# Designing a minibinder against a bacterial GAF domain-containing protein

A surface crowded with lysine and arginine poses an awkward chemical problem. These side chains are long and flexible, with oily stems and charged tips that are already comfortable in water, so a binder must repay the cost of pinning them down. The site on this bacterial GAF domain-containing protein was such a surface, mostly helical, with a short loop and a few nonpolar side chains among the charges.

None of these binders was made or assayed, and every structure and binding effect below is a prediction.

Target sequence: MTDFNDTKWLVKILRSGKPRDEILLKICQYLKTKIAHYDWVGFYIADPEKQVLTLGPYYGAPTEHVRIPFGQGICGRAAETLETILVQDVGSESNYLACSLDVESEIVIPVFKDGQFVAELDIDSHQNNSFSNQDRCFLEKIGREVAVLF

Starting binder: NAAESSDELRARLIRLAAYMEELEEEVAELMEQIRALEAQIAGSKEGNAELEAQLAHVMDEKRFIEDLIEDVQEGYEAYLEQLQDERRNARRRQ

The two are predicted to dock like this:
């Protein structure tokens, strides 16, 4: 059972001295490997001037969504609202970009550095209703902690 | 921060060396926990799923930290190479 209150692993990765994208990749690998319902974990890097998200480090199946305009899909909607977006059943979502036929639910966490939107943490699950309030709080904490890398 | 100073690089090297010592101490502590759990399991005639789960968790944590030690070592070597390059460039300017 994953202890969402224990984020010592995150502090250890952040202290490794590696470049940003290697640290972000390690975080994706840890999350997908340790949490059974996290089937794809990735970061999108925000460019607010161009209004586009660019795929950064990720762990999981390859995706064609390398560039996502703000407003498009769940990730693009999070870039517009600047709030966590949680979709427990993507089949009911009219603004869903189909990354994979196996994805049933998705959560997107915006990342802010000094109040500026810099990135998103995006997690897909092959199970619907798989993101509890504990998952959300845990992932939002991760989003806050990785901001130091930006 | 493409043009990090020699003093900043030295500060990073010191921090990473200290962090490697911290991680190595944590591995030693986890090894002690592993030995204790193994002894408890060996002393039981009936398997104990809770102890076996604890052992698996501690071993997994040890592997995670061992991987981090490798990452920190790589970062340390990269910063050391960067510092050596800065010294070479400063000598060429003289």
């Amino acid at each position: 059972m994953t202890d969402f209150n224990d984020t010592k692993w995150l502090v250890k990765i952040l202290r490794s001295g590696k470049p940003r994208d290697e640290i972000l990749l390690k975080i994706c690998q840890y999350l997908k490997t340790k949490i059974a319902h996290y089937d794809w974990v990735g970061f999108y890097i925000a460019d607010p001037e161009k209004q586009v998200l660019t795929l950064g480090p990720y762990y999981g199946a390859p995706t064609e969504h390398v560039r996502i305009p703000f407003g498009q899909g769940i990730c693009g909607r999070a870039a517009e609202t600047l709030e966590t977006i949680l979709v427990q059943d993507v089949g009911s979502e009219s603004n869903y970009l189909a990354c994979s036929l196996d994805v049933e639910s998705e959560i997107v966490i915006p990342v802010f550095k000094d109040g500026q939107f810099v990135a998103e943490l995006d997690i897909d699950s092959h199970q619907n209703n798989s993101f509890s309030n504990q998952d959300r709080c845990f992932l939002e904490k991760i989003g806050r902690e990785v901001a130091v890398l930006f | 921060n493409a043009a990090e100073s020699s003093d900043e690089l030295r500060a990073r090297l010191i921090r990473l060396a200290a962090y490697m010592e911290e991680l190595e101490e944590e591995v030693a502590e986890l090894m002690e926990q592993i030995r204790a759990l193994e002894a408890q399991i060996a002393g039981s005639k009936e398997g104990n799923a809770e102890l076996e789960a604890q052992l698996a968790h501690v071993m997994d944590e040890k592997r995670f930290i061992e991987d981090l030690i490798e990452d920190v070592q790589e970062g340390y070597e990269a910063y050391l190479e960067q510092l050596q390059d800065e010294r070479r460039n400063a000598r060429r300017r003289q």

The starting binder, a 94-residue design with two helices, could not be placed on the target with confidence. In each step a script mutated the incumbent, the best design so far. All mutations were in the binder, and the target's residues are labeled as such.

## 1. E26R and F64Y

By the model's reckoning, the E26R/F64Y variant was a weaker binder than the incumbent, and it was dropped. It reversed a charge on helix 1 and added a hydroxyl to a ring on helix 2. Extra positive charge may suit a basic site poorly, but neither design docked reliably, so no contact could explain the result.

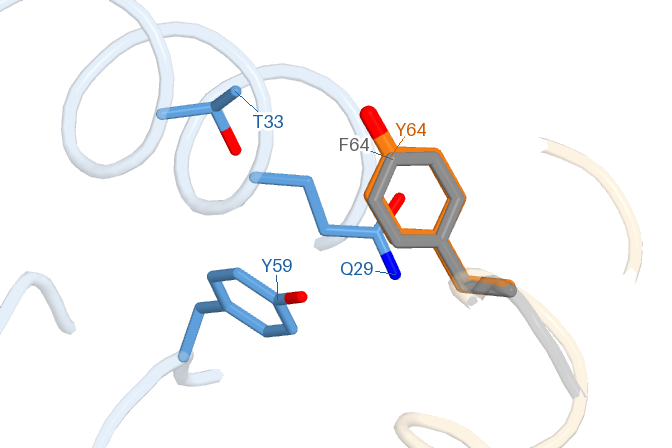
F64Y near target Q29, T33 and Y59, with the old binder laid onto the new pose, the old side chain gray, the new one orange and target residues blue. Throughout, dashed lines are the polar contacts of just the one model drawn; only those that persist from model to model count as bonds in the text.

## 2. Y19D and D60E

Against the incumbent, the Y19D/D60E variant lost on predicted affinity. It swapped a helix 1 ring for a short acid and lengthened an acid on helix 2. The binding mode remained uncertain, leaving the cause unknown, and the starting design stayed.

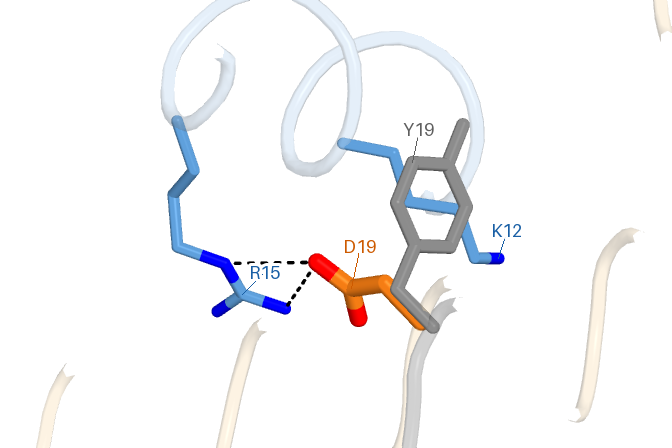
Y19D beside target K12 and R15, with the old binder laid onto the new pose.

## 3. R15Y and Y19F

With R15Y and Y19F in place, the binder appeared in the model to outbind the incumbent, and it took over. A well-defined complex emerged. On helix 1, Y15 lay against target R15 and hydrogen-bonded to it, while F19 rested on target K12 and R15. Aromatic rings make good partners for the stems and cationic ends of such residues, although the two mutations' shares could not be separated.

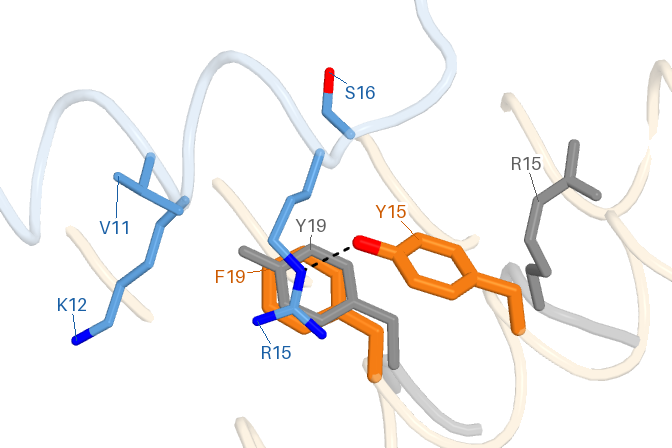
Y19F and R15Y with target V11, K12, R15 and S16.

## 4. Y15F, F19R and E22Q

The modeled complex suggested that Y15F, F19R and E22Q greatly loosened binding relative to the incumbent, and they were discarded. The binder no longer settled in a dependable position. Y15 had lost its hydrogen-bonding hydroxyl, E22 the charge behind its salt bridge to target R15, and F19 had become a cation beside target K12 and R15. Any of these could have contributed.

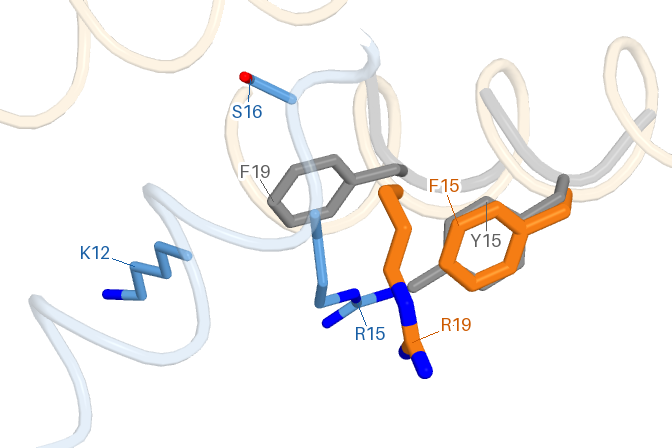
F19R and Y15F near target K12, R15 and S16, with the variant laid onto the earlier design's pose.

## 5. Y15E and I65T

The Y15E/I65T variant was reckoned by the model to bind more weakly than the incumbent, which stayed. Y15 had covered target R15, and I65 on helix 2 had leaned on target K12. Both replacements were smaller and more polar. Glutamate could in principle pair with the arginine, but the docking became too uncertain to show this or to assign blame.

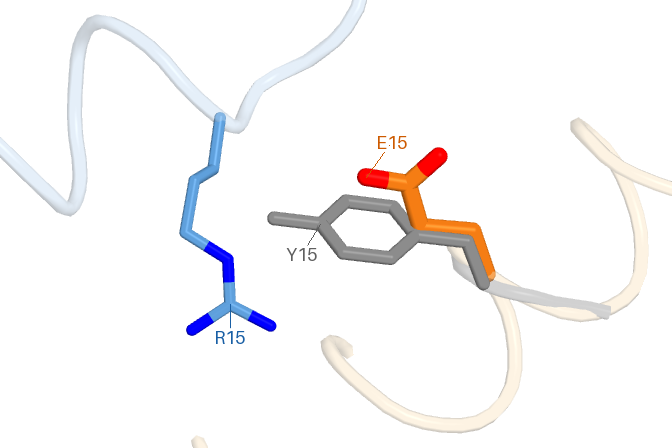
Y15E next to target R15.

## 6. L16S and E74L

The L16S/E74L variant lost heavily to the incumbent on predicted affinity and was set aside. L16 had only grazed target R15, S16 and G17, whereas E74 had formed a salt bridge with target K18. No reliable arrangement survived. Losing that bridge was one plausible cause, and weakening helix 1 with a serine was another.

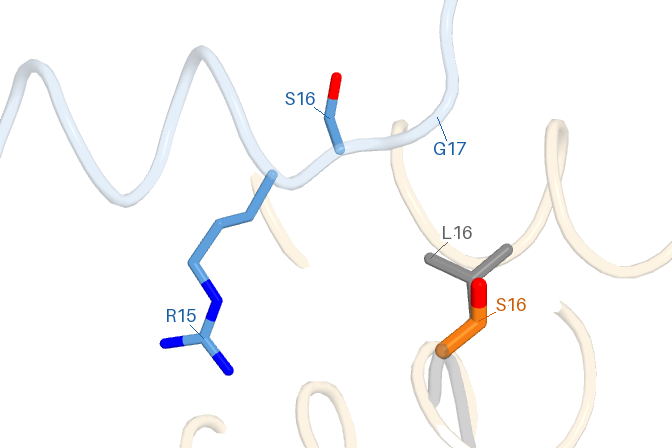
L16S near target R15, S16 and G17, with the variant laid onto the earlier design's pose.

## 7. V72T and G75S

With V72T and G75S, the modeled binder appeared to outbind the incumbent by a wide margin, and both were carried forward. On helix 2, G75 had merely brushed the target. S75 hydrogen-bonded to the backbone of target S16, G17 and K18 and nestled against target G17. T72, meanwhile, touched target S16 more lightly than V72 had.

A small hydroxyl suits the exposed backbone where a helix turns into a loop, and serine also stiffens a helix relative to glycine. The contacts therefore pointed to S75, though it was not tried alone.

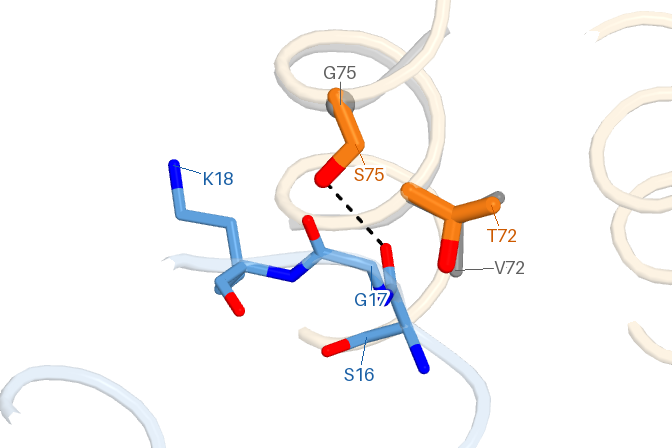
G75S and V72T beside target S16, G17 and K18.

## 8. A36S, I65T and L68I

Modeling suggested that A36S, I65T and L68I together loosened binding compared with the incumbent, so none was kept. Position 36 made no lasting contact. T65 exchanged nonpolar contact with target K12 for a hydrogen bond, and I68 kept leucine's hold on target K12 and I13 while also reaching target K26. Binder L23 and F64 gained contact with target K12 too. This fuller set of contacts did not explain the loss.

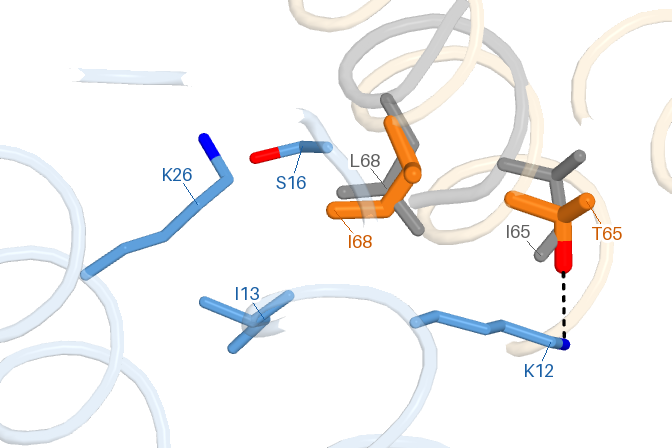
L68I and I65T with target K12, I13, S16 and K26.

## 9. F19V, L68Q and E74V

By the model's estimate, the F19V/L68Q/E74V variant was a far weaker binder than the incumbent and went no further. Its placement became unreliable. The mutations removed the ring over target K12 and R15, put a polar amide where leucine had met target K12 and I13, and eliminated the acid paired with target K18. The damage could not be apportioned.

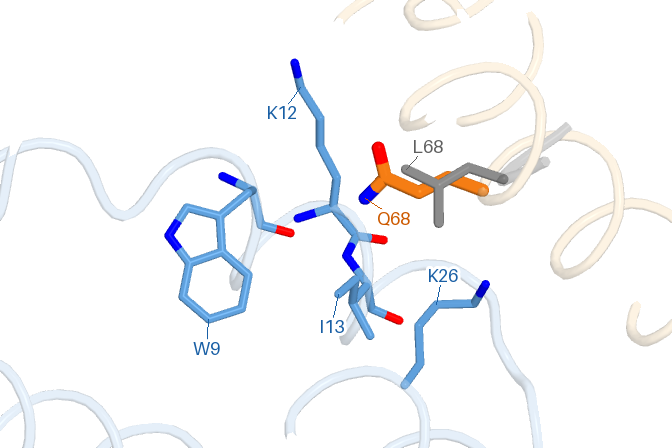
L68Q near target W9, K12, I13 and K26, with the variant laid onto the earlier design's pose.

## 10. S5I and K45G

Against the incumbent, the S5I/K45G variant roughly tied on predicted affinity and was not adopted. Position 5, early in helix 1, and position 45, in the connecting loop, did not engage the target before or after, which probably explained the indifference.

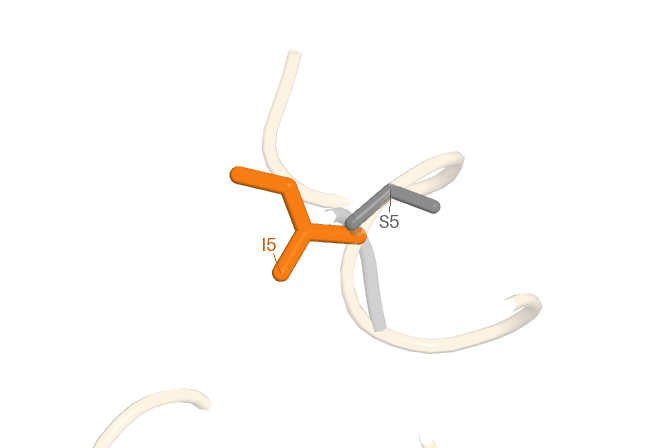
S5I, with no target residue close enough to draw.

## 11. Y15R and N48D

With Y15R and N48D in place, the binder appeared to match the incumbent in the prediction, and the incumbent stayed. The restored arginine gave up tyrosine's hydrogen bond and packing with target R15, and loop position 48 remained out of contact. Y15 thus seemed dispensable in this background, hinting that F19 had mattered more in step 3.

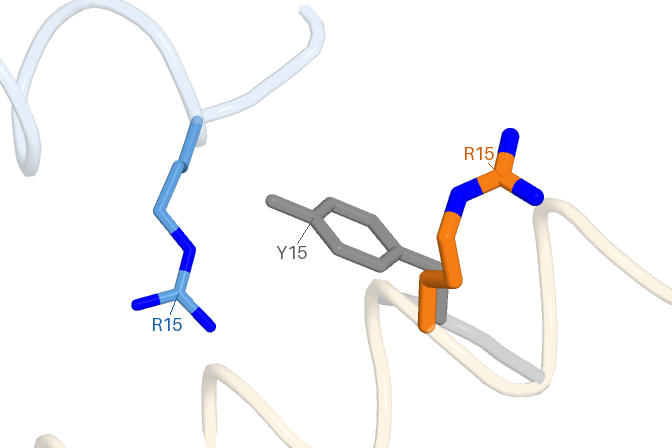
Y15R beside target R15.

## 12. E4A, K62F and L68I

The modeled complex suggested that E4A, K62F and L68I tightened binding, and this variant became the incumbent. Positions 4 and 62 had no consistent target partner in either design. I68 met target K12 and I13 as leucine had, and binder L23 newly touched target K12. The branched isoleucine may have adjusted the fit, but it had also been part of the loss in step 8, so the gain could not be credited to it alone.

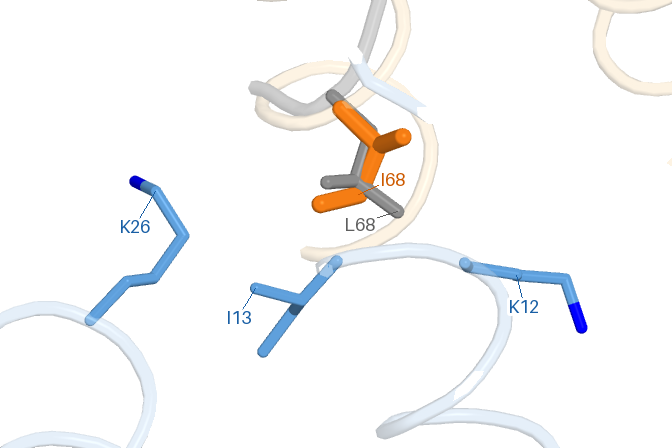
L68I with target K12, I13 and K26.

## 13. E70K and Q84E

By the model's reckoning, the E70K/Q84E variant was about as good a binder as the incumbent, and it was not retained. Neither helix 2 position held on to the target before or after. Even a charge reversal seemed tolerable where the acid had no partner.

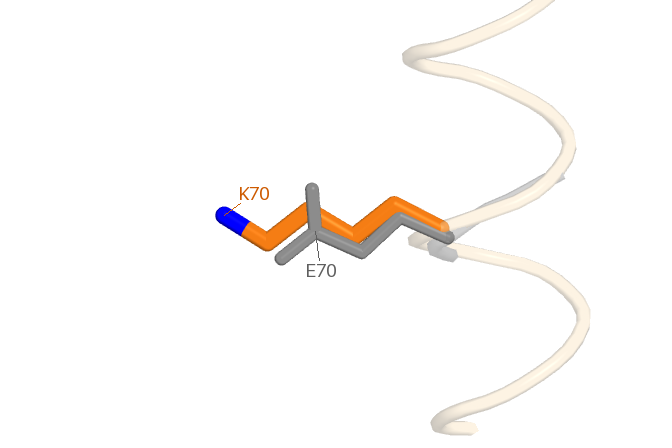
E70K, with no target residue within drawing range.

## 14. E26K and D71A

On predicted affinity, the E26K/D71A variant fell far behind the incumbent and was rejected. E26 had formed a salt bridge with target K12, while D71 had bridged to target K26 and lain against target K18. Removing both acids, and putting a like charge near target K12, probably accounted for the loss of a well-defined complex.

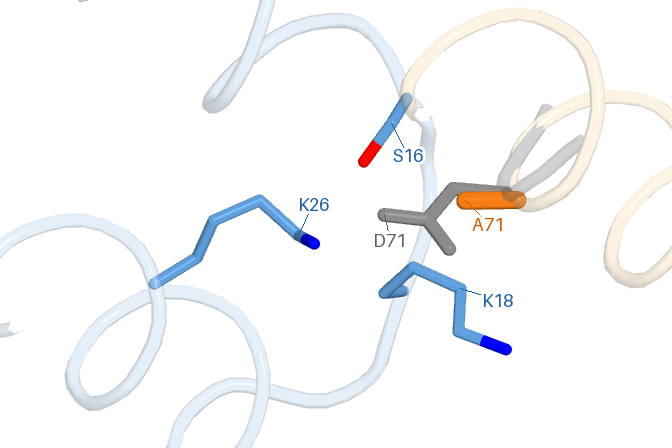
D71A near target S16, K18 and K26, with the variant laid onto the earlier design's pose.

## 15. K45G, A53Q and E81Q

Carrying K45G, A53Q and E81Q, the modeled binder appeared to match the incumbent, which was kept. These loop and helix 2 positions stayed clear of the interface. Binder F64 picked up a contact with target K12, without evident benefit.

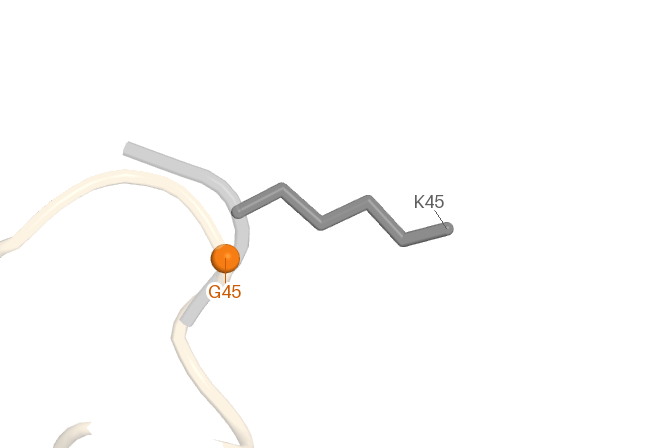
K45G, with no target residue near enough to show.

## 16. R63A and I65T

The model suggested that R63A and I65T left binding essentially unchanged, so the incumbent stood. Position 63 had no regular partner. T65 again replaced packing against target K12 with a hydrogen bond, and binder F64 also met that lysine. The trade seemed about even here, making I65T alone an unconvincing explanation for the losses in steps 5 and 8.

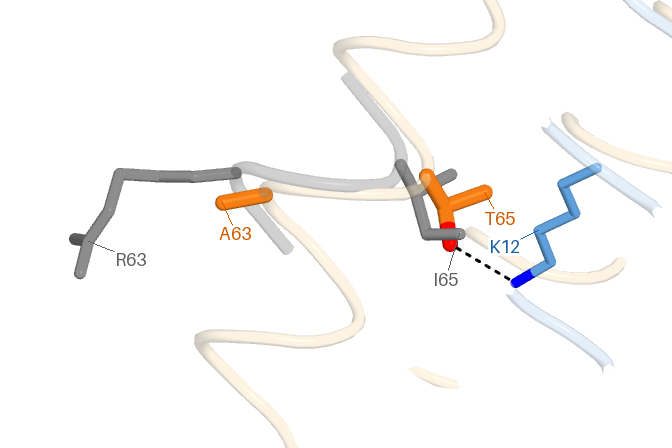
I65T and R63A with target K12.

## 17. I68L and Y79K

The I68L/Y79K variant was computed to be a much weaker binder than the incumbent and was dropped. I68 had sat against target K12 and I13, and Y79 had just skimmed target G17. The variant could not be docked with assurance. Since L68 had supported a clear complex earlier, suspicion leaned toward the new lysine near the basic target loop, though this was not isolated.

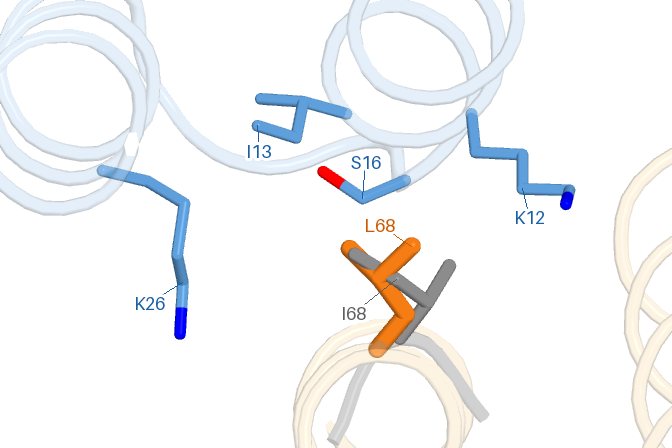
I68L with target K12, I13, S16 and K26.

## 18. R12N and D67N

Against the incumbent, the R12N/D67N variant lost by a large margin on predicted affinity and was discarded. Binder R12 had made no persistent target contact, but D67 had formed a salt bridge with target K26. Asparagine kept the shape without the charge, and the binding mode became uncertain. The lost bridge was the likelier cause, though asparagine at position 12 could also have weakened helix 1.

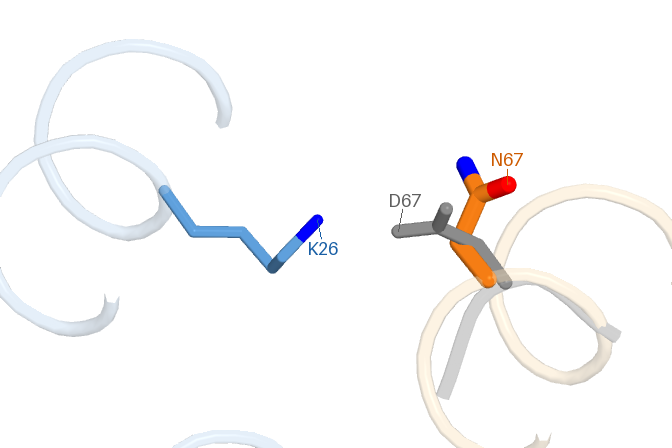
D67N near target K26, with the variant laid onto the earlier design's pose.

## The final design

The best design was the step 12 variant, carrying E4A, R15Y, Y19F, K62F, L68I, V72T and G75S. It had a confidently modeled interface and was predicted to bind far better than the start.

Final binder: NAAASSDELRARLIYLAAFMEELEEEVAELMEQIRALEAQIAGSKEGNAELEAQLAHVMDEFRFIEDIIEDTQESYEAYLEQLQDERRNARRRQ

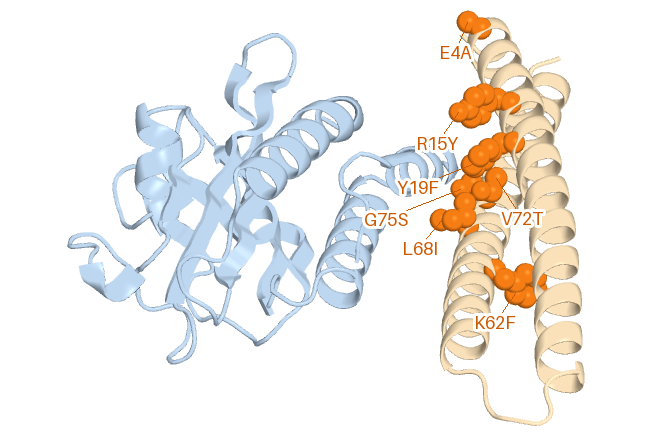
The whole final complex, with the target pale blue, the binder pale orange and side chains that differ from the start as orange spheres.

## What this target wants from a binder

The predictions favored a nonpolar center edged with acids. Binder F19 covered target K12 and R15, L23 and I65 met target K12, I68 met target K12 and I13, and F64 lay on target W9, I13 and Y30. An aromatic ring at 19 and an aliphatic side chain at 68 looked worth keeping, while Y15 and I65 were more negotiable. At 75, the favored design had a serine bonding to the backbone of target S16, G17 and K18.

The acids each had a partner: E22 with target R15, E26 with target K12, D60 with target K34, D67 and D71 with target K26, and E74 with target K18. Once a complex had formed, every variant that removed one of these acids was predicted to be far worse, although always alongside other mutations. The predictions therefore argued against neutralizing paired acids, adding cations at 19, 26 or 79, or making position 68 polar. Changes confined to positions away from the interface offered little.